Tuning an antibody against a cupin protein

The target is a mannose-6-phosphate isomerase-like protein of the cupin superfamily, and the binder is an antibody Fv.

Target: MPASVIDRRDGRPDGENWTENFEELPGGAGISIILESTSEAGAGPRLHRHPYAETFVIRRGSAVFTIGADKVAARAGQVLVVPAGTPHKFTTGPDGYEAVHIHAGPRFVTEWLE

Starting design: VH: EVQLQESGPSLVKPSQTLSLTCSVTGDFRSIYRWSWIRKFPGNKLEYMGYIEYYESIYYHPSLKSRISITRDTSKNQYYLQLNSVTTEDTATYYCASNELDVWGAGTTVTVSS VL: DIVLTQSPATLSVTPGDSVSLSCRASQSIRNKLHWYQQKSHESPRLLIKYANRLVSGIPSRFSGSGSGTDFTLSINSVETEDFGMYFCQQSYIVSKTFGGGTKLEIK

This is the structural model for those sequences.
Amino acid sequence: MPASVIDRRDGRPDGENWTENFEELPGGAGISIILESTSEAGAGPRLHRHPYAETFVIRRGSAVFTIGADKVAARAGQVLVVPAGTPHKFTTGPDGYEAVHIHAGPRFVTEWLE
Amino acid sequence: EVQLQESGPSLVKPSQTLSLTCSVTGDFRSIYRWSWIRKFPGNKLEYMGYIEYYESIYYHPSLKSRISITRDTSKNQYYLQLNSVTTEDTATYYCASNELDVWGAGTTVTVSS
Amino acid sequence: DIVLTQSPATLSVTPGDSVSLSCRASQSIRNKLHWYQQKSHESPRLLIKYANRLVSGIPSRFSGSGSGTDFTLSINSVETEDFGMYFCQQSYIVSKTFGGGTKLEIK
């Protein structure tokens, strides 16, 4: 069976801040993916949780995560895993943040807590 | 090739809620962030906040208690609500995409009794 | 908040003149400074991204320079369609701010 190639839009957006989202991936992949880049300090989502685990593969910069009651500083070269059902948010650092967010479900499901 | 268009009432009474819609047409799949900006009389621009598709909302701290930005992706529509308006909220309201590179035409809202 | 101060408030010139518009930030914003033009009854139009990157479709008579706290928009040989308002905007932090604007008007 042939592999699926899922192209982004033609060319990366001209800028330092962008997001691309992939869900309902073919072939039973069973995950959803966010590709995120920002040069903005202080960016990030409100407190939320998912019915599945979320993995953050951090490629550039840093962010401070709030995970349950804990604060975790994360930076380029690290992989952070937030367990299913765990409230979390993050705030990007002064050098920005680039990461792959992997949702362990075929589509994004988010419960906003703030 | 993306077009943004604001719509909503041109006149709102003090203490009411201002509700505006941003409608998106064209190649909207490249848009990951929708922002609201307003321009006061006297040419002062204020960034109000944004919504991103999956995980982020930001509100300007001065508006945080009154502002709500929401979306309906099935309609390609993005919404601004501003509660408890006063005459100080009289402005032209714009929606803009991504890094504020494409703006709608703007809609002027007057708050008056 | 990061305050952006634009000067002068008004600049009166004759078509053909070359001009420079100043934007000064209250703290370093690196190169995260953008320039917009807004003519009467129009929405803002992005001219320059990241201090010096000319946006596709914008005439080459526009250019930007600077970094840190001091930024300049230059217009080489002003044309009649260039008259209007010019705003700078920073994206260094999520709480974006705009300068107060410079009005470019015919002398």

Numbering runs sequentially along each chain, without a standard antibody scheme. All structures and binding outcomes here are computed predictions, not measurements.

The starting design, our first lead, sits across two acidic target loops, around E16 and E40, and their neighbouring strands. Both chains touch both loops, while heavy-chain CDR-H2 reaches toward target N21 and P45.

Problem: Light-chain Y50 in CDR-L2 lies against target G15 and E16, hydrogen bonding to N17 and the E16 backbone. Does Y50F reduce predicted binding?

Solution: Yes, sharply, and no reliable pose emerges. Phenylalanine lacks only the hydroxyl, so that group's hydrogen bonding probably anchors this loop.

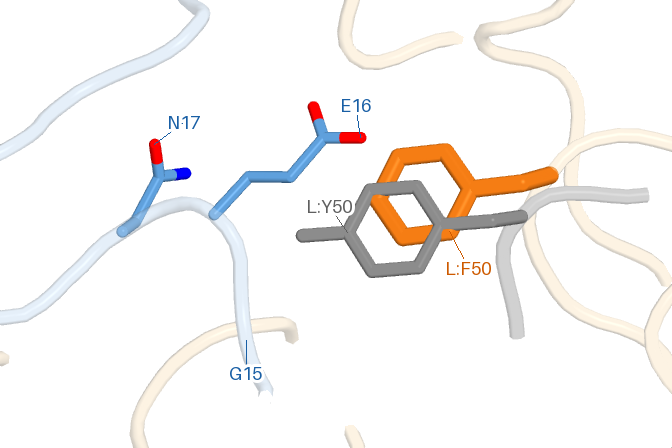
Light-chain Y50F beside target G15, E16 and N17, with the old side chain gray, the new one orange and the target blue. Here and below, any dashes link polar atoms that lie close in one sampled model; the text counts only contacts that most of the models share.

Problem: In CDR-H2, heavy-chain Y53 grazes target N21 and E23, and S56 grazes target G44, P45 and W112. Estimate whether Y53P/S56D improves, impairs or maintains binding.

Solution: Likely impairs it severely, leaving no dependable pose. Proline may distort the loop, or aspartate may be unwelcome on this acidic surface; the two are not separated.

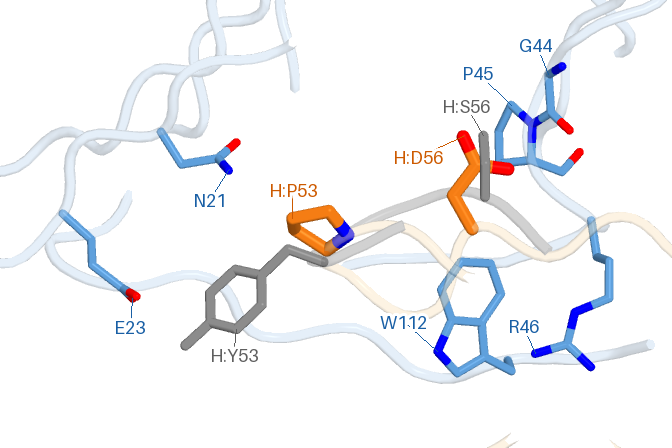
Heavy-chain Y53P/S56D laid onto the lead's pose, near target N21, E23, G44 and P45.

Problem: Heavy-chain E99 in CDR-H3 hydrogen bonds to target N17 and the E16 and N17 backbone. Light-chain K32 in CDR-L1 pairs with target E16 and touches S39. What is the predicted consequence of heavy-chain E99G with light-chain K32N?

Solution: Decline. It is steep, with no convincing complex. Removing both a hydrogen-bonding side chain and a positive charge plausibly releases the same target loop.

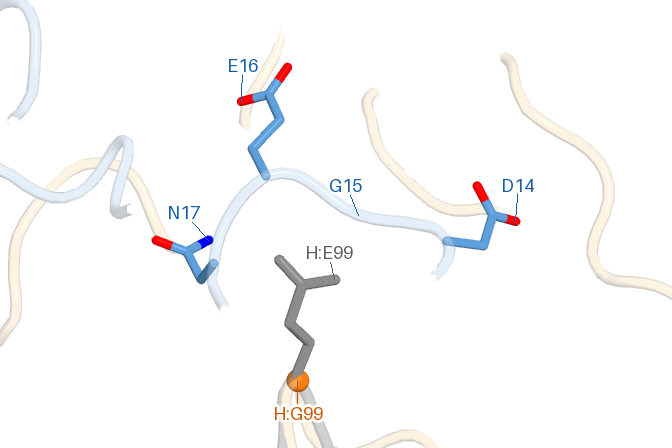
Heavy-chain E99G laid onto the lead's pose, beside target G15, E16 and N17.

Problem: Back at light-chain Y50, against target G15 to N17, is Y50H predicted to be affinity-enhancing, affinity-reducing or neutral?

Solution: Strongly affinity-reducing in the model, which finds no secure pose. Histidine can hydrogen bond, but probably lacks tyrosine's reach.

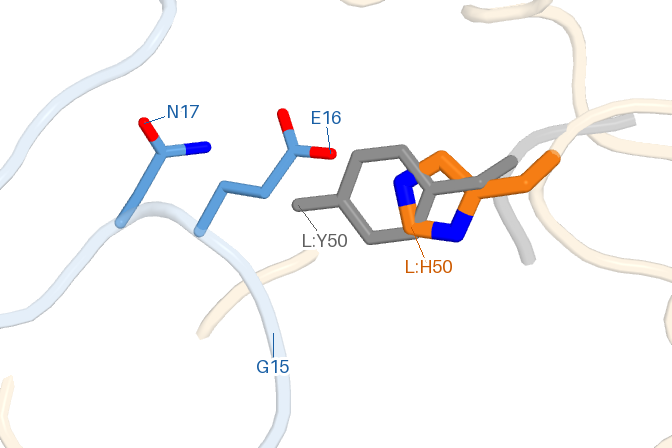
Light-chain Y50H beside target G15, E16 and N17.

Problem: Heavy-chain S30 in CDR-H1 brushes target R9, and light-chain Y50 holds the E16 loop. True or false: heavy-chain S30Y with light-chain Y50N is predicted to bind less well than the current lead.

Solution: True, far less well, with no trustworthy pose. Given the other Y50 mutants, the short asparagine is the likelier cause.

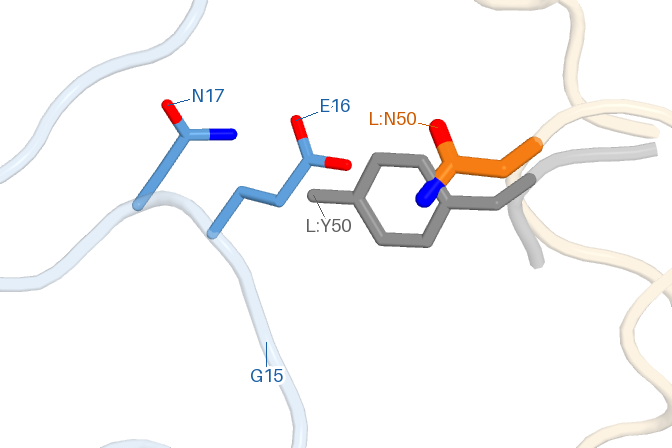
Light-chain Y50N beside target G15, E16 and N17.

Problem: Heavy-chain D27 forms a salt bridge with target R9, which S30 just reaches. Does D27R/S30Y reduce predicted binding?

Solution: No, it holds, and the lead stays. R27 has no lasting contact, but Y30 rests on target P13 and the heavy-chain R29 backbone bonds to target R9, perhaps compensating.

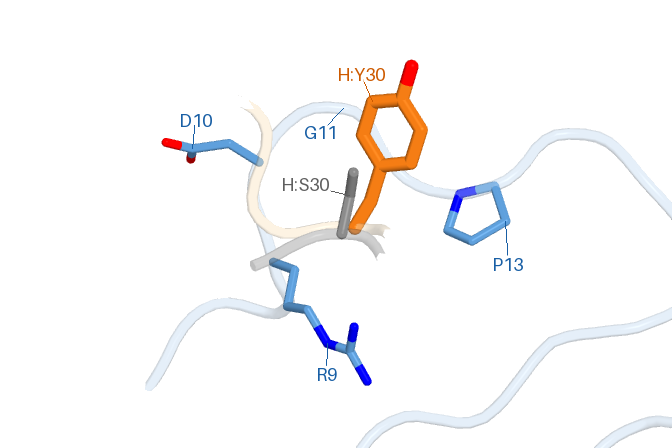
Heavy-chain S30Y near target R9 and P13.

Problem: Heavy-chain E52 in CDR-H2 sits near the like-charged target E36. Estimate how E52S affects binding.

Solution: Likely impairs it. Serine makes no stable contact, and the bridge from heavy-chain D27 to target R9 disappears. Easing repulsion should help, so the local contacts do not explain this.

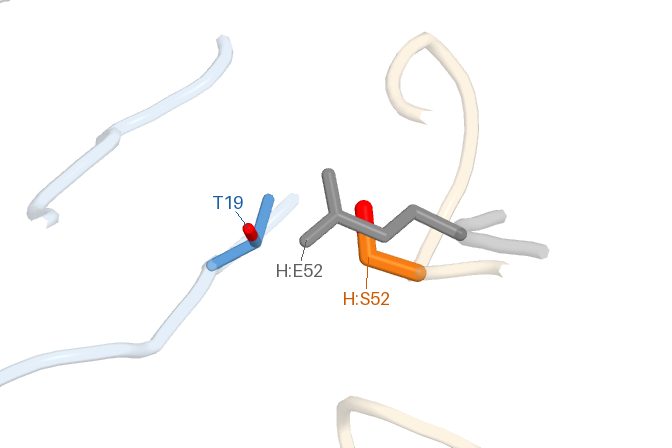
Heavy-chain E52S near target T19.

Problem: Heavy-chain E55 lies against target I34 and P45 and hydrogen bonds to target H103, close to target E54. Describe the predicted effect of E55T.

Solution: Decline. The drop is large and no pose is well supported. In this lead's arrangement, the shorter, branched threonine may be unable to replace those contacts.

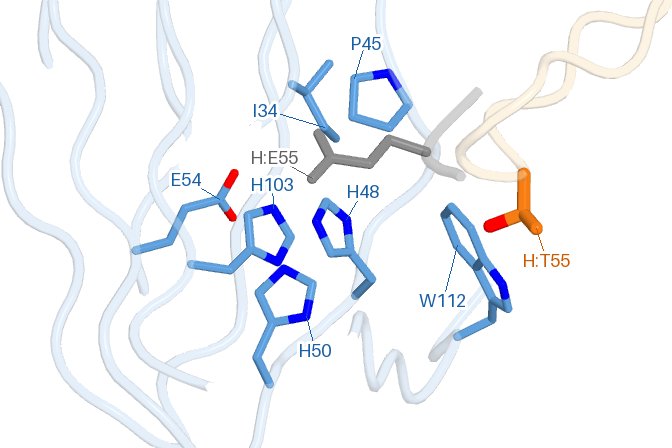
Heavy-chain E55T laid onto the lead's pose, near target I34, P45, E54 and H103.

Problem: Heavy-chain Y32 in CDR-H1 presses against target N17, W18 and T19, hydrogen bonding to the N17 backbone. Classify the predicted effect of Y32F on affinity.

Solution: Affinity-enhancing in the model, and this becomes the current lead. F32 still packs against target N17 and W18, and a backbone bond from heavy-chain R29 replaces the D27 bridge to target R9. The ring seems to be what matters; the hydroxyl may have cost more to bury than its bond repaid.

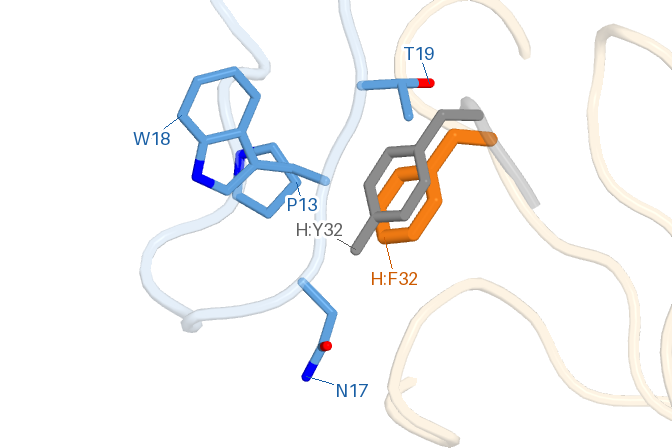
Heavy-chain Y32F against target N17, W18 and T19.

Problem: Heavy-chain E99 bonds to target E16 and N17 and touches G15, while light-chain I93 in CDR-L3 skims target E40 and A41. True or false: heavy-chain E99D with light-chain I93T is predicted to bind less well than the current lead.

Solution: True, by a wide margin. T93 stays peripheral. D99 keeps a bond to target N17 but loses the backbone bonds and sits near the negative target E40, suggesting aspartate is too short.

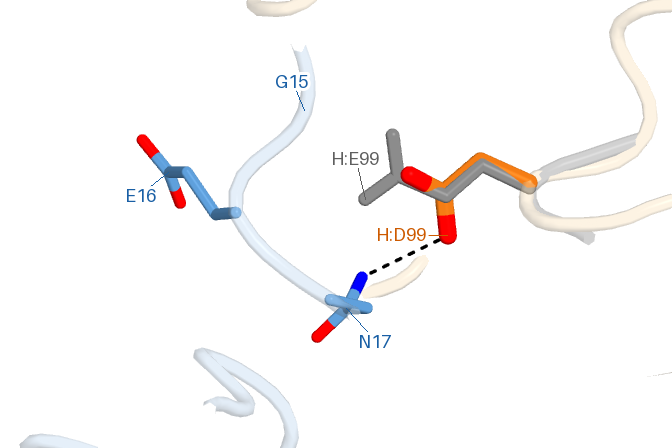
Heavy-chain E99D beside target G15, E16 and N17.

Problem: Does light-chain I93T alone, at the edge of target E40 and A41, reduce predicted binding?

Solution: Yes, though less than the pair did, which implicates heavy-chain E99D in the extra loss. The heavy-chain R29 bond to target R9 vanishes, but the nearly unchanged local contacts offer no explanation.

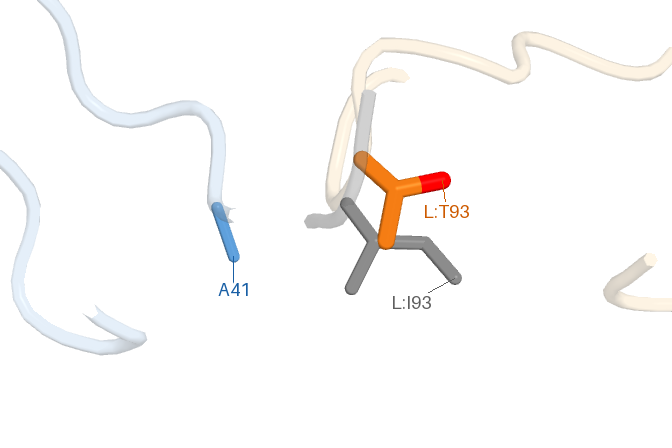
Light-chain I93T near target A41.

Problem: Heavy-chain Y53 now rests on target N21, and light-chain Y92 in CDR-L3 bonds to target A41, backbone to backbone. Estimate the effect on binding of heavy-chain Y53Q with light-chain Y92K.

Solution: Likely improves it, and both join the lead. Q53 only brushes target N21, while K92 keeps the A41 bond and adds one to the target P94 backbone. Lysine's reach may help, though neither mutation is tested alone.

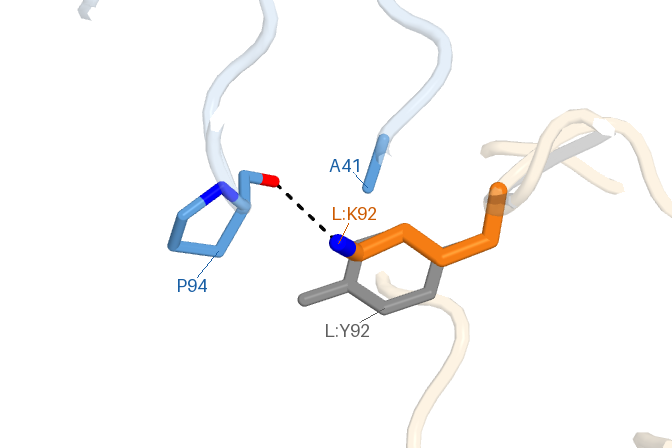
Light-chain Y92K with target A41 and P94.

Problem: In the current lead, neither heavy-chain E52 nor Y58 touches the target consistently. What is predicted for E52K/Y58H?

Solution: Improvement. Both are carried forward. K52 hydrogen bonds to target T19 and forms a salt bridge with target E36, neither of which serine supplied. H58 stays uninvolved, so lysine is the plausible contributor, although it is not isolated.

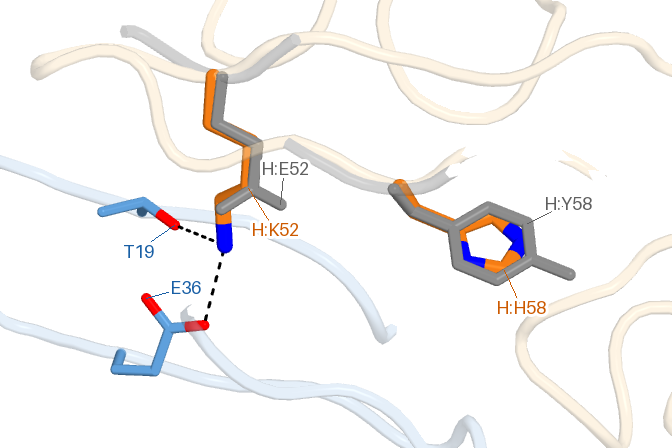
Heavy-chain E52K/Y58H with target T19 and E36.

Problem: Heavy-chain Y54 lies on target N21 and F108 and hydrogen bonds to target E23. Is Y54E predicted to enhance affinity, reduce it or be neutral?

Solution: Neutral in the model, so the lead stands. The glutamate loses those contacts and approaches the like-charged target E36; the contacts do not explain this tolerance.

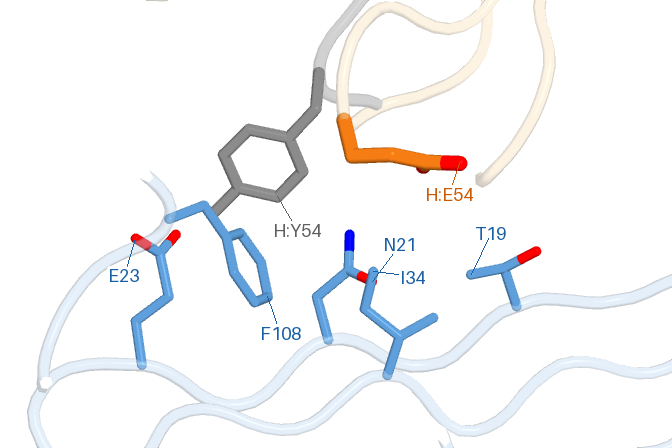
Heavy-chain Y54E near target N21, E23 and F108.

Problem: Light-chain V94 in CDR-L3 makes a backbone bond with target A41 and nestles against G42 and A43. True or false: V94G is predicted to bind less well than the current lead.

Solution: True. Glycine only grazes target E40 and A41. Valine probably both supplies packing and steadies the backbone for its bond.

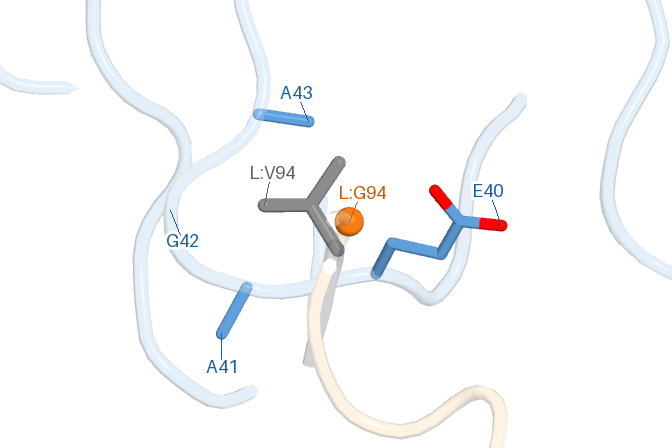
Light-chain V94G beside target E40 to A43.

Problem: Heavy-chain Y54 contacts target N21, E23 and F108, while E55 now just skirts target R46 and W112. Does Y54R/E55S reduce predicted binding?

Solution: No, it holds, without displacing the lead. R54 lies along target N21, I34 and F108 and hydrogen bonds to T110. S55 remains marginal; unlike when threonine was tried, this position apparently has little to lose.

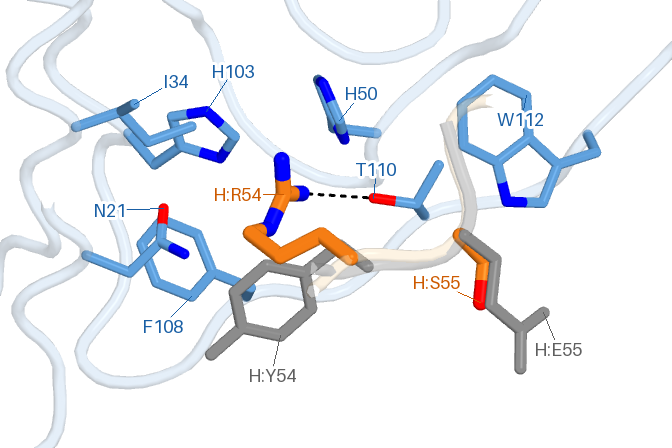
Heavy-chain Y54R/E55S near target N21, I34, F108, T110 and W112.

Problem: Heavy-chain R33 in CDR-H1 forms a salt bridge with target E40. Estimate whether R33S improves, impairs or maintains binding.

Solution: Likely impairs it. Serine keeps no regular contact, and heavy-chain K52 and Y54 lose their bonds to target T19 and E23, despite new contacts elsewhere. The bridge may help position CDR-H2.

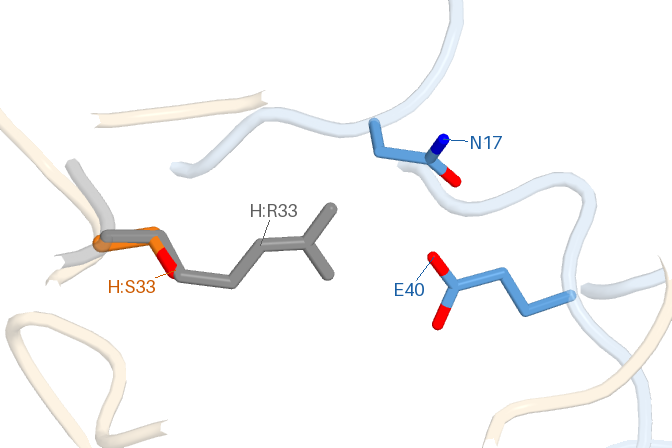
Heavy-chain R33S near target N17 and E40.

The best design carries heavy-chain Y32F/E52K/Y53Q/Y58H and light-chain Y92K. It is predicted to bind far better than the start, with a confidently modelled interface.

Final design: VH: EVQLQESGPSLVKPSQTLSLTCSVTGDFRSIFRWSWIRKFPGNKLEYMGYIKQYESIHYHPSLKSRISITRDTSKNQYYLQLNSVTTEDTATYYCASNELDVWGAGTTVTVSS VL: DIVLTQSPATLSVTPGDSVSLSCRASQSIRNKLHWYQQKSHESPRLLIKYANRLVSGIPSRFSGSGSGTDFTLSINSVETEDFGMYFCQQSKIVSKTFGGGTKLEIK

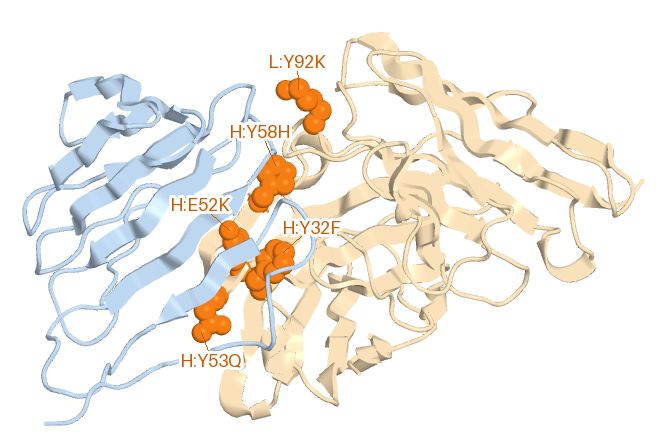
The final complex, target pale blue and binder pale orange, with side chains that differ from the start as orange spheres.

The predictions favor a binder that meets this target's acidic residues with long, positive side chains: heavy-chain R33 and light-chain K96 at target E40, heavy-chain K52 at target E36, and light-chain K32, K49 and R30 at target E16, D14 and D95, respectively. Of these, only R33 is mutated alone.

They also favor precise hydrogen bonding to target E16 and N17, from tyrosine at light-chain 50 and glutamate at heavy-chain 99, with phenylalanine at heavy-chain 32 packed alongside. Light-chain K92 and V94 hold the backbone of target A41, while heavy-chain 54 appears tolerant.

In these models, the changes to avoid are replacing light-chain Y50 or shortening heavy-chain E99, heavy-chain R33 or light-chain V94. Light-chain I93T and heavy-chain E52S, E55T and Y53P/S56D also fare poorly in the leads tested, so sparse contact is no guarantee that a position is free to change.